# Substitutions in a minibinder against a type-4 uracil-DNA glycosylase

The target is a type-4 uracil-DNA glycosylase from Comamonadaceae.

Target sequence: MLVEAPRRLYADAAEGVPPQGGWLVLADMPPEVDGRHGEPFAGDAGRLLDNMLRALKLHEGGVPVHLMRLHRGVASGQPGGPRPLDEAFAEHAAALAPRLVLAMGPLAAQGLMQSGEPLGKLRGRVGQAAQLEGVPVVATYHPAYLLRNPVDKGRAWADLCLAAAQQPEAG

Starting binder sequence: MSKKKKELLKKLLSLIEFFNIPENLQEKVKKEIIKELEEGGEEFESDEEIFKFYEKIVEKVENQ

The predicted pose of the binder on its target:
């Protein structure tokens, strides 16, 4: 399990807002296509991710938001390349001091919670990131999964409401 | 509209943003949500129930 360096979302709306103290999204997206990565909000899955975050008003810039892309593989050892989750996540996340981690999909949830349980057992509750003491984690479905499985959209929305409830000053 | 209904309205309107429904439906769905809440009687024990109520409203509007 490898992660990439965090990318700040909605940076244009966040002018003058420090990068610390916000939300950190961990997901296997955007997908790699022909050796390149798309924009976080490109395609139908990216549009759904954008809409999910907009429903929480995270696009307004008052609370910083970052995305860390994860994927399967082994580290190449090349500088600046993807790094093992257990090494890189804590380093990047500590630098951002996130108030909450949103884990989207089974890879992100199982990696952060160090659990082999299916996503259905990991979501719907507030967990803890094993790599970050005192930072809550809420797991939910991956946007690409929701496009194929609309029956689970209500559960995903409920997970987002649960995550927002951990942030009483957001408003 | 009561305080409870206003808070429920805020949650239901967030679903319009969550799914970014077609623009030509957004105002119709908002009006139907308000109408259904003002006509009263709806009680929800979970956010999943709120979501299912929203889905029924969207279907109703799409069939008009």
């Amino acid at each position: 399990m490898l992660v990439e360096a965090p990318r700040r979302l909605y940076a244009d709306a966040a002018e003058g807002v420090p990068p610390q103290g916000g939300w950190l999204v961990l997901a296997d997206m955007p997908p790699e296509v022909d050796g390149r990565h798309g924009e976080p909000f490109a395609g139908d899955a990216g549009r759904l991710l954008d809409n999910m975050l907009r429903a929480l008003k995270l696009h307004e810039g008052g609370v910083p938001v970052h995305l860390m892309r994860l994927h399967r593989g082994v580290a190449s050892g090349q500088p600046g390349g993807p790094r093992p989750l257990d090494e890189a996540f804590a380093e990047h996340a500590a630098a951002l001091a996130p108030r909450l981690v949103l884990a989207m999909g089974p890879l992100a949830a199982q990696g952060l919670m160090q659990s082999g349980e299916p996503l259905g057992k990991l979501r719907g509750r507030v967990g803890q990131a094993a790599q970050l003491e005192g930072v809550p984690v809420v797991a939910t479905y991956h946007p690409a999964y929701l496009l194929r499985n609309p029956v689970d959209k209500g559960r995903a929305w409920a997970d987002l409401c649960l995550a927002a409830a951990q942030q009483p000053e957001a408003g | 509209m009561s305080k409870k209904k206003k808070e429920l309205l805020k949650k239901l309107l967030s679903l319009i943003e969550f799914f970014n429904i077609p623009e030509n439906l957004q105002e119709k769905v908002k009006k139907e949500i308000i109408k259904e809440l003002e006509e009263g009687g709806e009680e929800f024990e979970s956010d999943e129930e709120i979501f299912k109520f929203y889905e029924k409203i969207v279907e109703k509007v799409e069939n008009q």

All structures and binding changes described here are computational predictions, not experimental observations.

## F18H

The first mutant, F18H, is predicted to bind worse than the starting design, which remains the baseline. F18, on the binder's first helix, rests against target residues M52, A55, W157 and L160, a hydrophobic group well suited to a phenyl ring. Histidine is smaller and more polar, so it probably matches this surface less well. The mutant cannot be placed reliably on the target, leaving its contacts unknown.

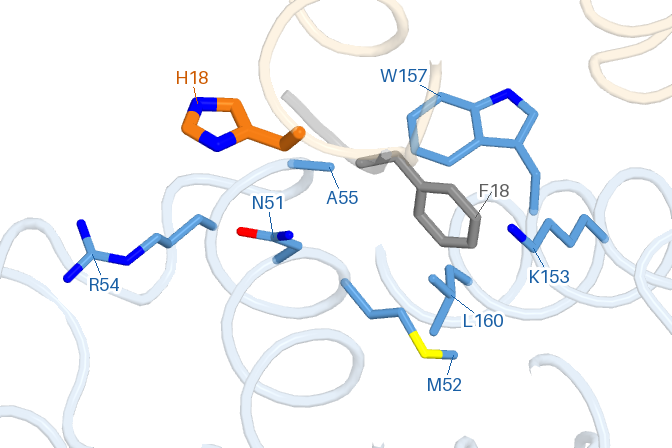
F18H is shown with the old side chain in gray, the new one in orange, and target residues including M52, A55, W157 and L160 in blue. Dashes in these pictures mark polar contacts in a single prediction; the description keeps to bonds found in a majority of the models.

## E17I

With E17I, the modelled interaction gets much stronger. The glutamate, on helix 1, touches target A55, whereas isoleucine lies against both A55 and R54. Elsewhere, binder F51 gains contact with target W157, and binder N20 eases away from target N51. A compact, nonpolar side chain plausibly suits the alanine methyl group and the arginine's hydrocarbon stem better than a carboxylate does. E17I enters the baseline.

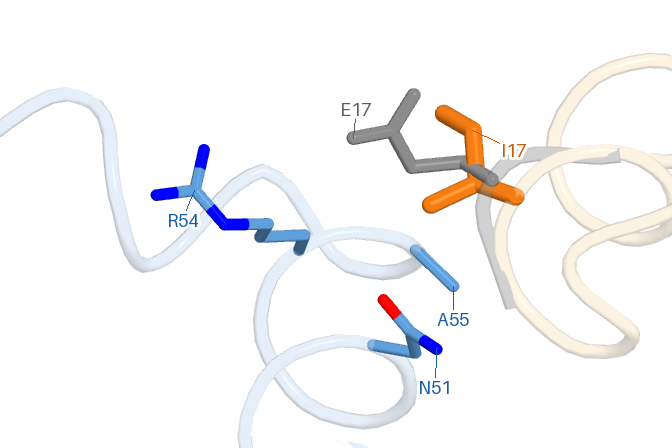
E17I is shown beside target N51, R54 and A55.

## I17Y

Changing the same position again, I17Y is predicted to be strongly deleterious. Tyrosine still reaches target R54 and A55, but binder S14 loses its hydrogen bond to target W157, and binder F18 loses contact with target A55. The bulky ring may keep its own contacts at the expense of its neighbours' fit. Isoleucine stays.

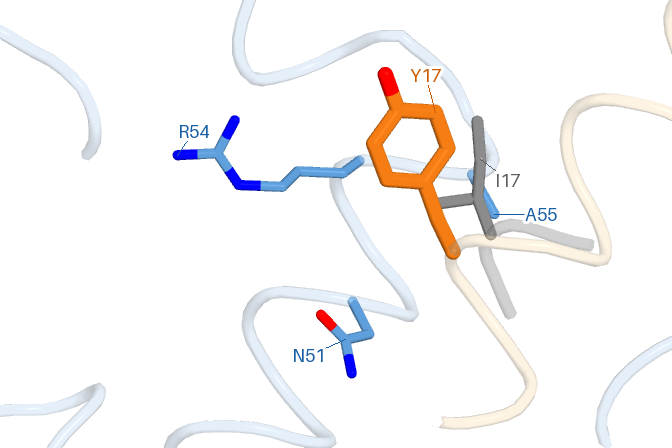
I17Y appears with target N51, R54 and A55.

## Y54F

The substitution Y54F, on binder helix 3, is predicted to be beneficial. Neither ring makes lasting contact with the target, so any explanation is indirect. Binder E48 gains contact with target R155 and binder F51 with target K153. Meanwhile, binder S14 loses its hydrogen bond to target W157, and binder F18 and F19 leave target A156 and K153, respectively. Removing the hydroxyl may alter how the helices settle, but these mixed changes give no clear cause. The baseline is now E17I/Y54F.

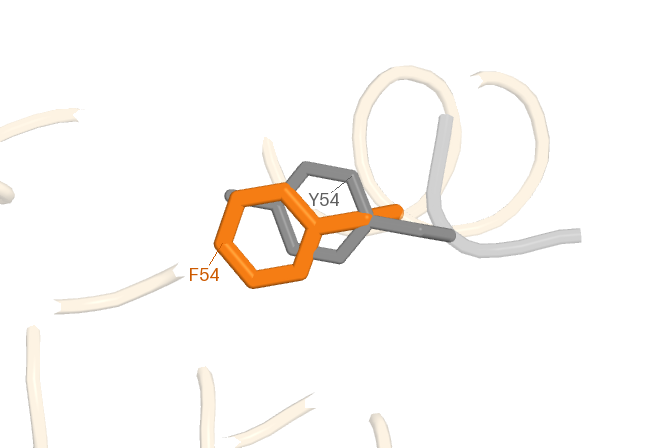
Y54F is shown with no target residue near enough to be drawn.

## D47K

D47K is predicted to destabilize the complex severely. The aspartate, on helix 3, sits against target W157, A158 and C161, while the lysine mutant has no dependable bound arrangement. The substitution both lengthens the side chain and reverses its charge near a target helix carrying K153 and R155. Crowding or repulsion could therefore be responsible, and D47 is retained.

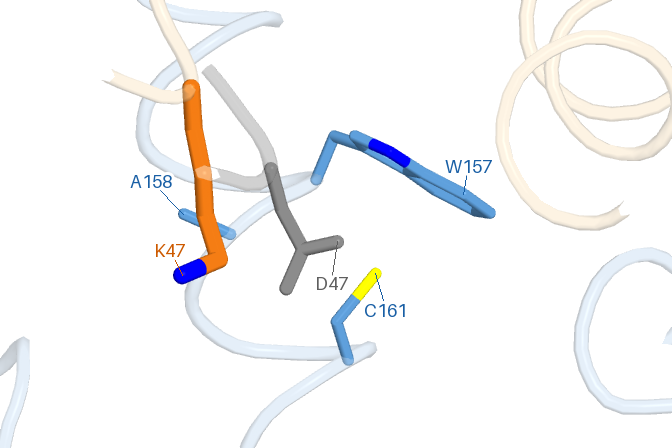
D47K is drawn with target W157, A158 and C161.

## F19E

The F19E mutant is predicted to bind better. In the baseline, F19 at the end of helix 1 has no persistent partner on the target. Glutamate forms a salt bridge with target K153, although binder F18 gives up its contact with that lysine. The gain probably comes from exchanging a ring that does little at the interface for a complementary charge. The baseline becomes E17I/F19E/Y54F.

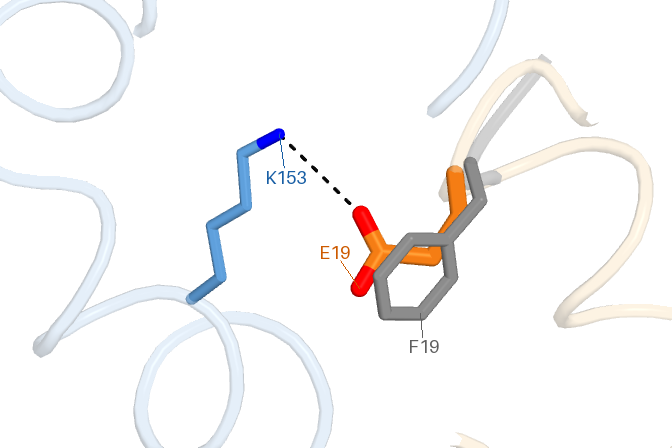
F19E is shown next to target K153.

## F51L

F51L makes the modelled interaction much weaker and is not kept. From helix 3, F51 spans target K153, G154 and W157, whereas leucine only grazes G154. Binder S14 also loses contact with target W157, though binder F18 regains target K153. Because glycine has no side chain, it leaves backbone exposed for a flat ring to cover. Leucine is hydrophobic too, but seems to lack the necessary shape and reach.

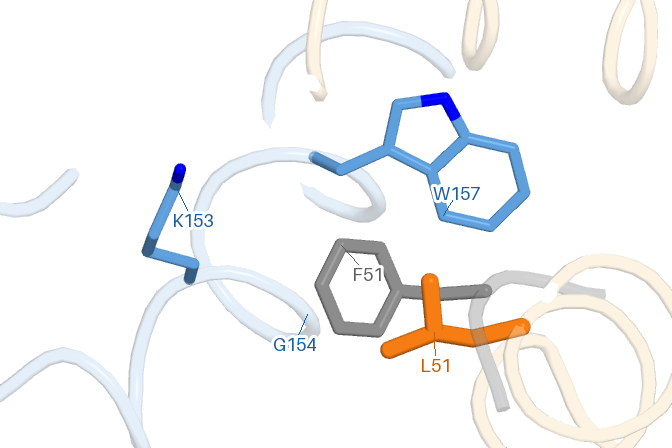
F51L appears alongside target K153, G154 and W157.

## F51N

A polar replacement at that position, F51N, is also predicted to be highly deleterious. Asparagine stays against target G154 but loses K153 and W157, and binder F18 again picks up target K153. As with leucine, the likely problem is that a smaller side chain cannot cover the same surface, perhaps with an added cost for shielding an amide from water. The baseline keeps F51.

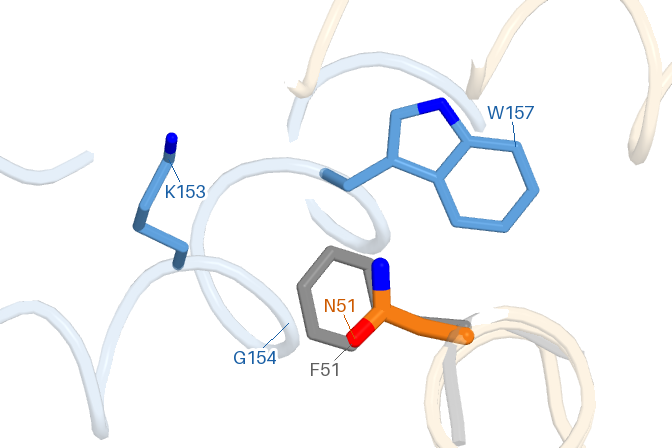
F51N is drawn beside target K153, G154 and W157.

## N20D

N20D is predicted to be neutral. In the loop after helix 1, asparagine just brushes target N51, while aspartate makes fuller contact with it and forms a salt bridge with target R47. An exposed ion pair may repay little more than the cost of displacing water and restraining the side chains, which could explain the lack of benefit. The substitution is not carried forward.

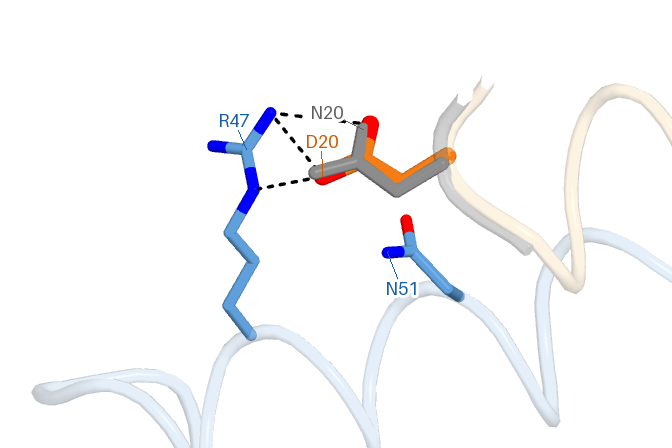
N20D is shown with target R47 and N51.

## N24S

Predicted binding is essentially unchanged by N24S. This position lies on binder helix 2, where neither asparagine nor serine consistently meets the target. Exchanging small polar residues away from the interface would be expected to matter little, and the baseline stays as it is.

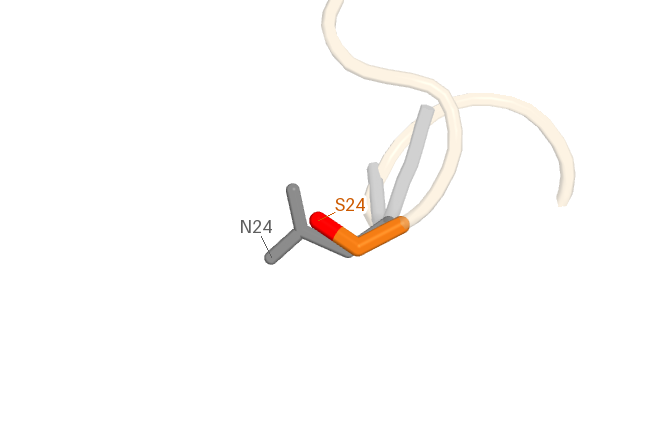
N24S is shown without target residues, as none is close enough.

## F18R

The F18R mutant is predicted to bind far worse. Baseline F18 nestles among target M52, W157 and L160, but with arginine the binder's placement is too uncertain to assign contacts. Burying a charge among nonpolar groups is generally costly. Together with the histidine result, this suggests that the site prefers a large, mostly hydrophobic ring, and F18 remains.

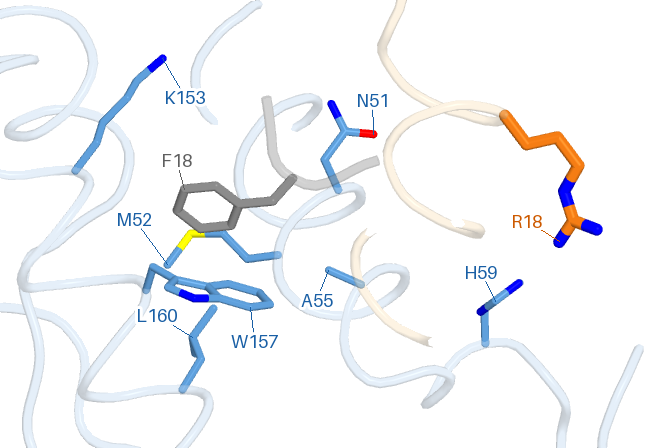
F18R is overlaid on the baseline's pose, with target residues including M52, K153, W157 and L160.

## L15F

With L15F, the modelled interaction gets much weaker. Both side chains reach target W157 from helix 1, but in the mutant, binder K11 and S14 lose contact with that tryptophan. S14 also loses the hydrogen bond it makes in the baseline to the backbone of target A55. The larger ring may prop this stretch of helix away from the target, so a hydrophobic position need not welcome extra bulk. Leucine is kept.

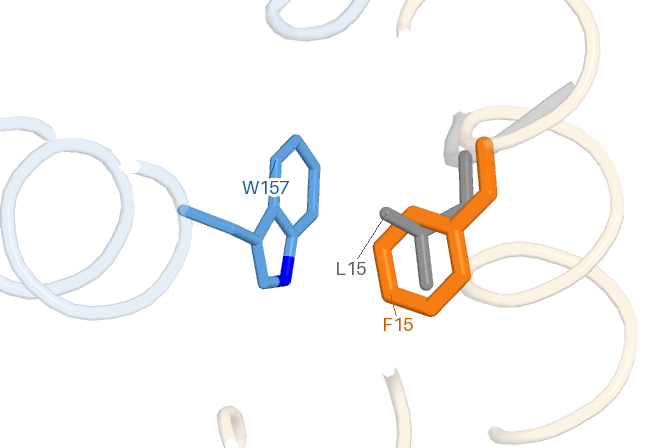
L15F appears next to target W157.

## F18Y

F18Y leaves the predicted stability of the complex about the same. Tyrosine preserves the contacts with target M52, W157 and L160, adds K153, and makes hydrogen bonds to the target backbone at K153 and W157. Unlike histidine and arginine, it retains the six-membered aromatic ring, which probably explains why it is tolerated. The new bonds may merely offset the hydroxyl's lost interactions with water. The baseline retains phenylalanine.

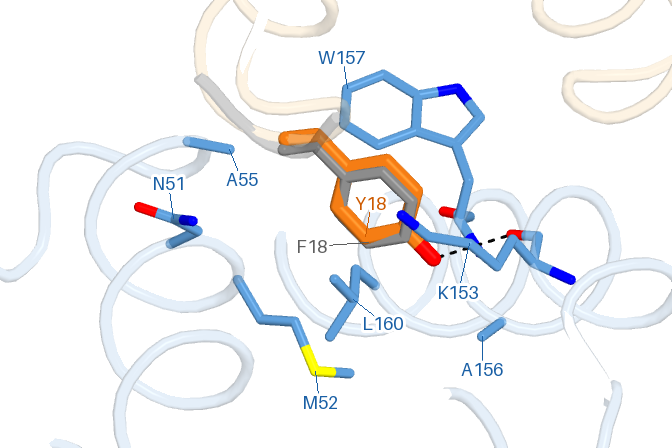
F18Y is drawn among target residues including M52, K153, W157 and L160.

## E7K

The charge reversal E7K is predicted to be neutral and is not adopted. Position 7 lies early in binder helix 1, and neither glutamate nor lysine engages the target in a sustained way. The contrast with D47K suggests that the effect of a charge reversal depends on where it sits.

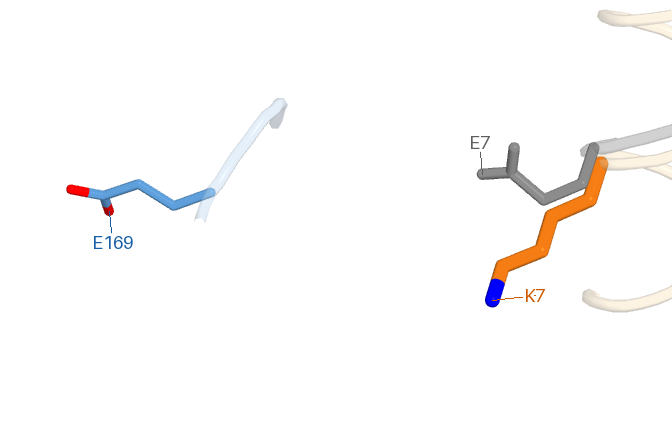
E7K is shown with target E169.

## N20Y

N20Y is predicted to destabilize the complex. Where asparagine only skims target N51, tyrosine lies against both N51 and R47 and forms a hydrogen bond to the arginine. These added contacts do not explain the outcome. One possibility is that the binder's loop accommodates short side chains, such as asparagine and aspartate, more easily than a large ring. N20 stays in the baseline.

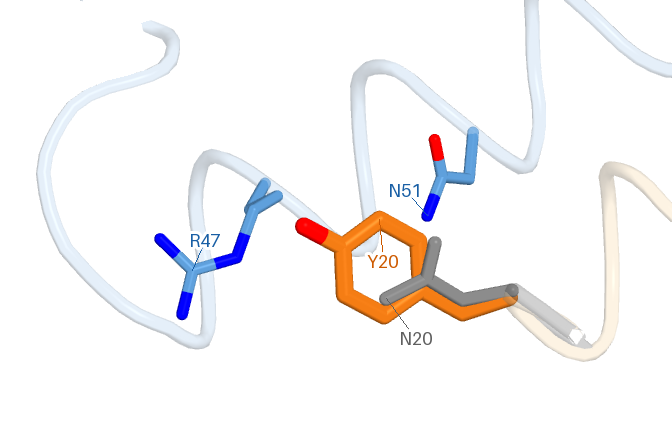
N20Y appears beside target R47 and N51.

## F51V

F51V is predicted to be strongly deleterious. Valine touches target G154 and W157 but misses K153. Around it the interface rearranges: binder F18 meets target K153, binder I50 meets target W157, and binder S14 switches its hydrogen bond from target A55 to W157 while losing its snug fit against that ring. Valine's modest helix propensity may contribute, but the feature shared with leucine and asparagine is the loss of a broad aromatic face. F51 is again retained.

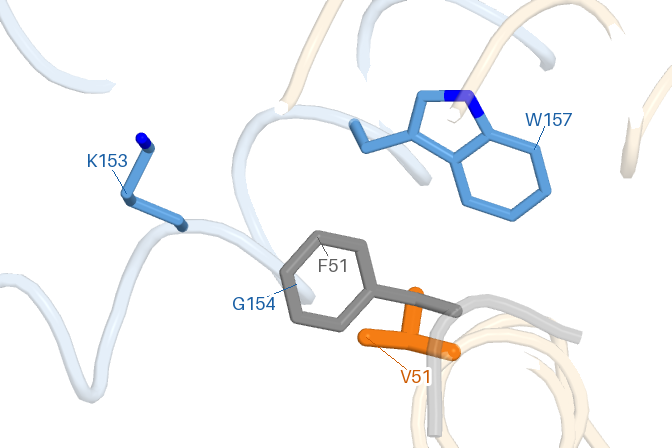
F51V is shown with target K153, G154 and W157.

## K11Y

The K11Y mutant is predicted to bind much worse. Lysine, on helix 1, lies along target W157. Tyrosine keeps that contact, adds a hydrogen bond to it and reaches target C161, while binder S14 loses its close fit against target A55. The contacts alone do not account for so large an effect, although a flexible lysine may fit beside the tryptophan more easily than a rigid ring. The baseline is unchanged.

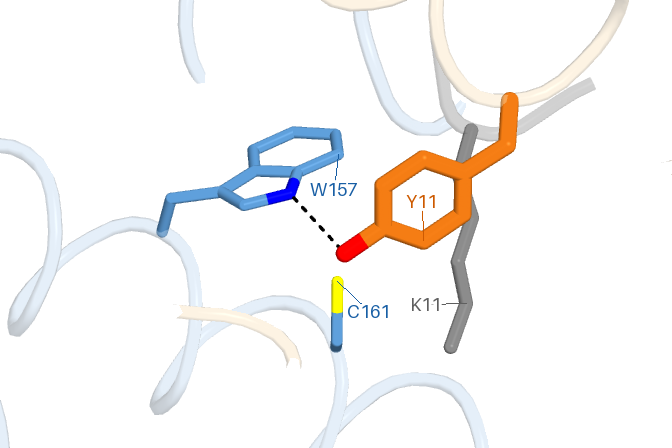
K11Y is drawn next to target W157 and C161.

## S14G

S14G has no appreciable effect on the modelled interaction. Serine, on helix 1, contacts target A55 and W157 and donates a hydrogen bond to the A55 backbone, whereas glycine makes only glancing contact with both residues. The serine's interactions thus appear dispensable, which cautions against blaming their loss for the outcomes of other mutants. S14G is not carried forward.

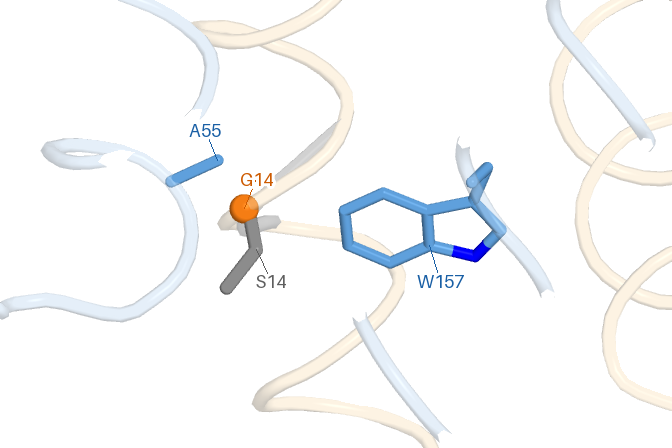
S14G appears with target A55 and W157.

## The E17I/F19E/Y54F design

The best design in the series is E17I/F19E/Y54F, which is predicted to bind far better than the starting design and has a confidently modelled interface.

Final binder sequence: MSKKKKELLKKLLSLIIFENIPENLQEKVKKEIIKELEEGGEEFESDEEIFKFFEKIVEKVENQ

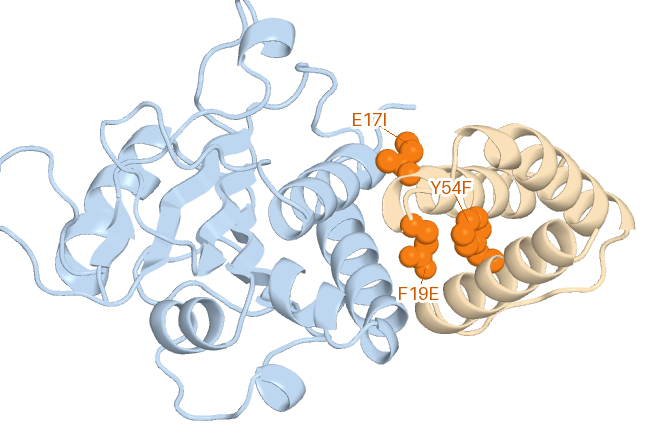
The whole final complex is shown with the target in pale blue, the binder in pale orange, and the E17I/F19E/Y54F side chains as orange spheres.

## What this target wants from a binder

The predictions favor a binder whose first and third helices surround target W157, using K11, S14, L15, F18 and F51. Binder position 18 needs a large, mostly nonpolar ring, either phenylalanine or tyrosine, against target M52, W157 and L160. At binder position 51, phenylalanine covers target K153, G154 and W157 as none of the smaller replacements does.

Around this core, the predictions favor a compact hydrophobic residue, isoleucine, at binder position 17 against target R54 and A55, and glutamate at binder position 19 to pair with target K153. On helix 3, binder D47 faces target A158 and C161 and is preferred to lysine. Binder E48 meets target G154 and R155, though no alternative is tested there. Phenylalanine is preferred to tyrosine at binder position 54, apparently through an indirect effect.

The binder substitutions to avoid, on these predictions, are histidine or arginine at 18, smaller nonaromatic residues at 51, lysine at 47, and bulky rings at 11, 15, 17 and 20. Positions 7, 14 and 24 tolerate the changes tried, as does 20 with aspartate. An extra hydrogen bond or salt bridge does not by itself ensure better predicted binding, so each should be weighed alongside the fit of the side chain and its neighbours.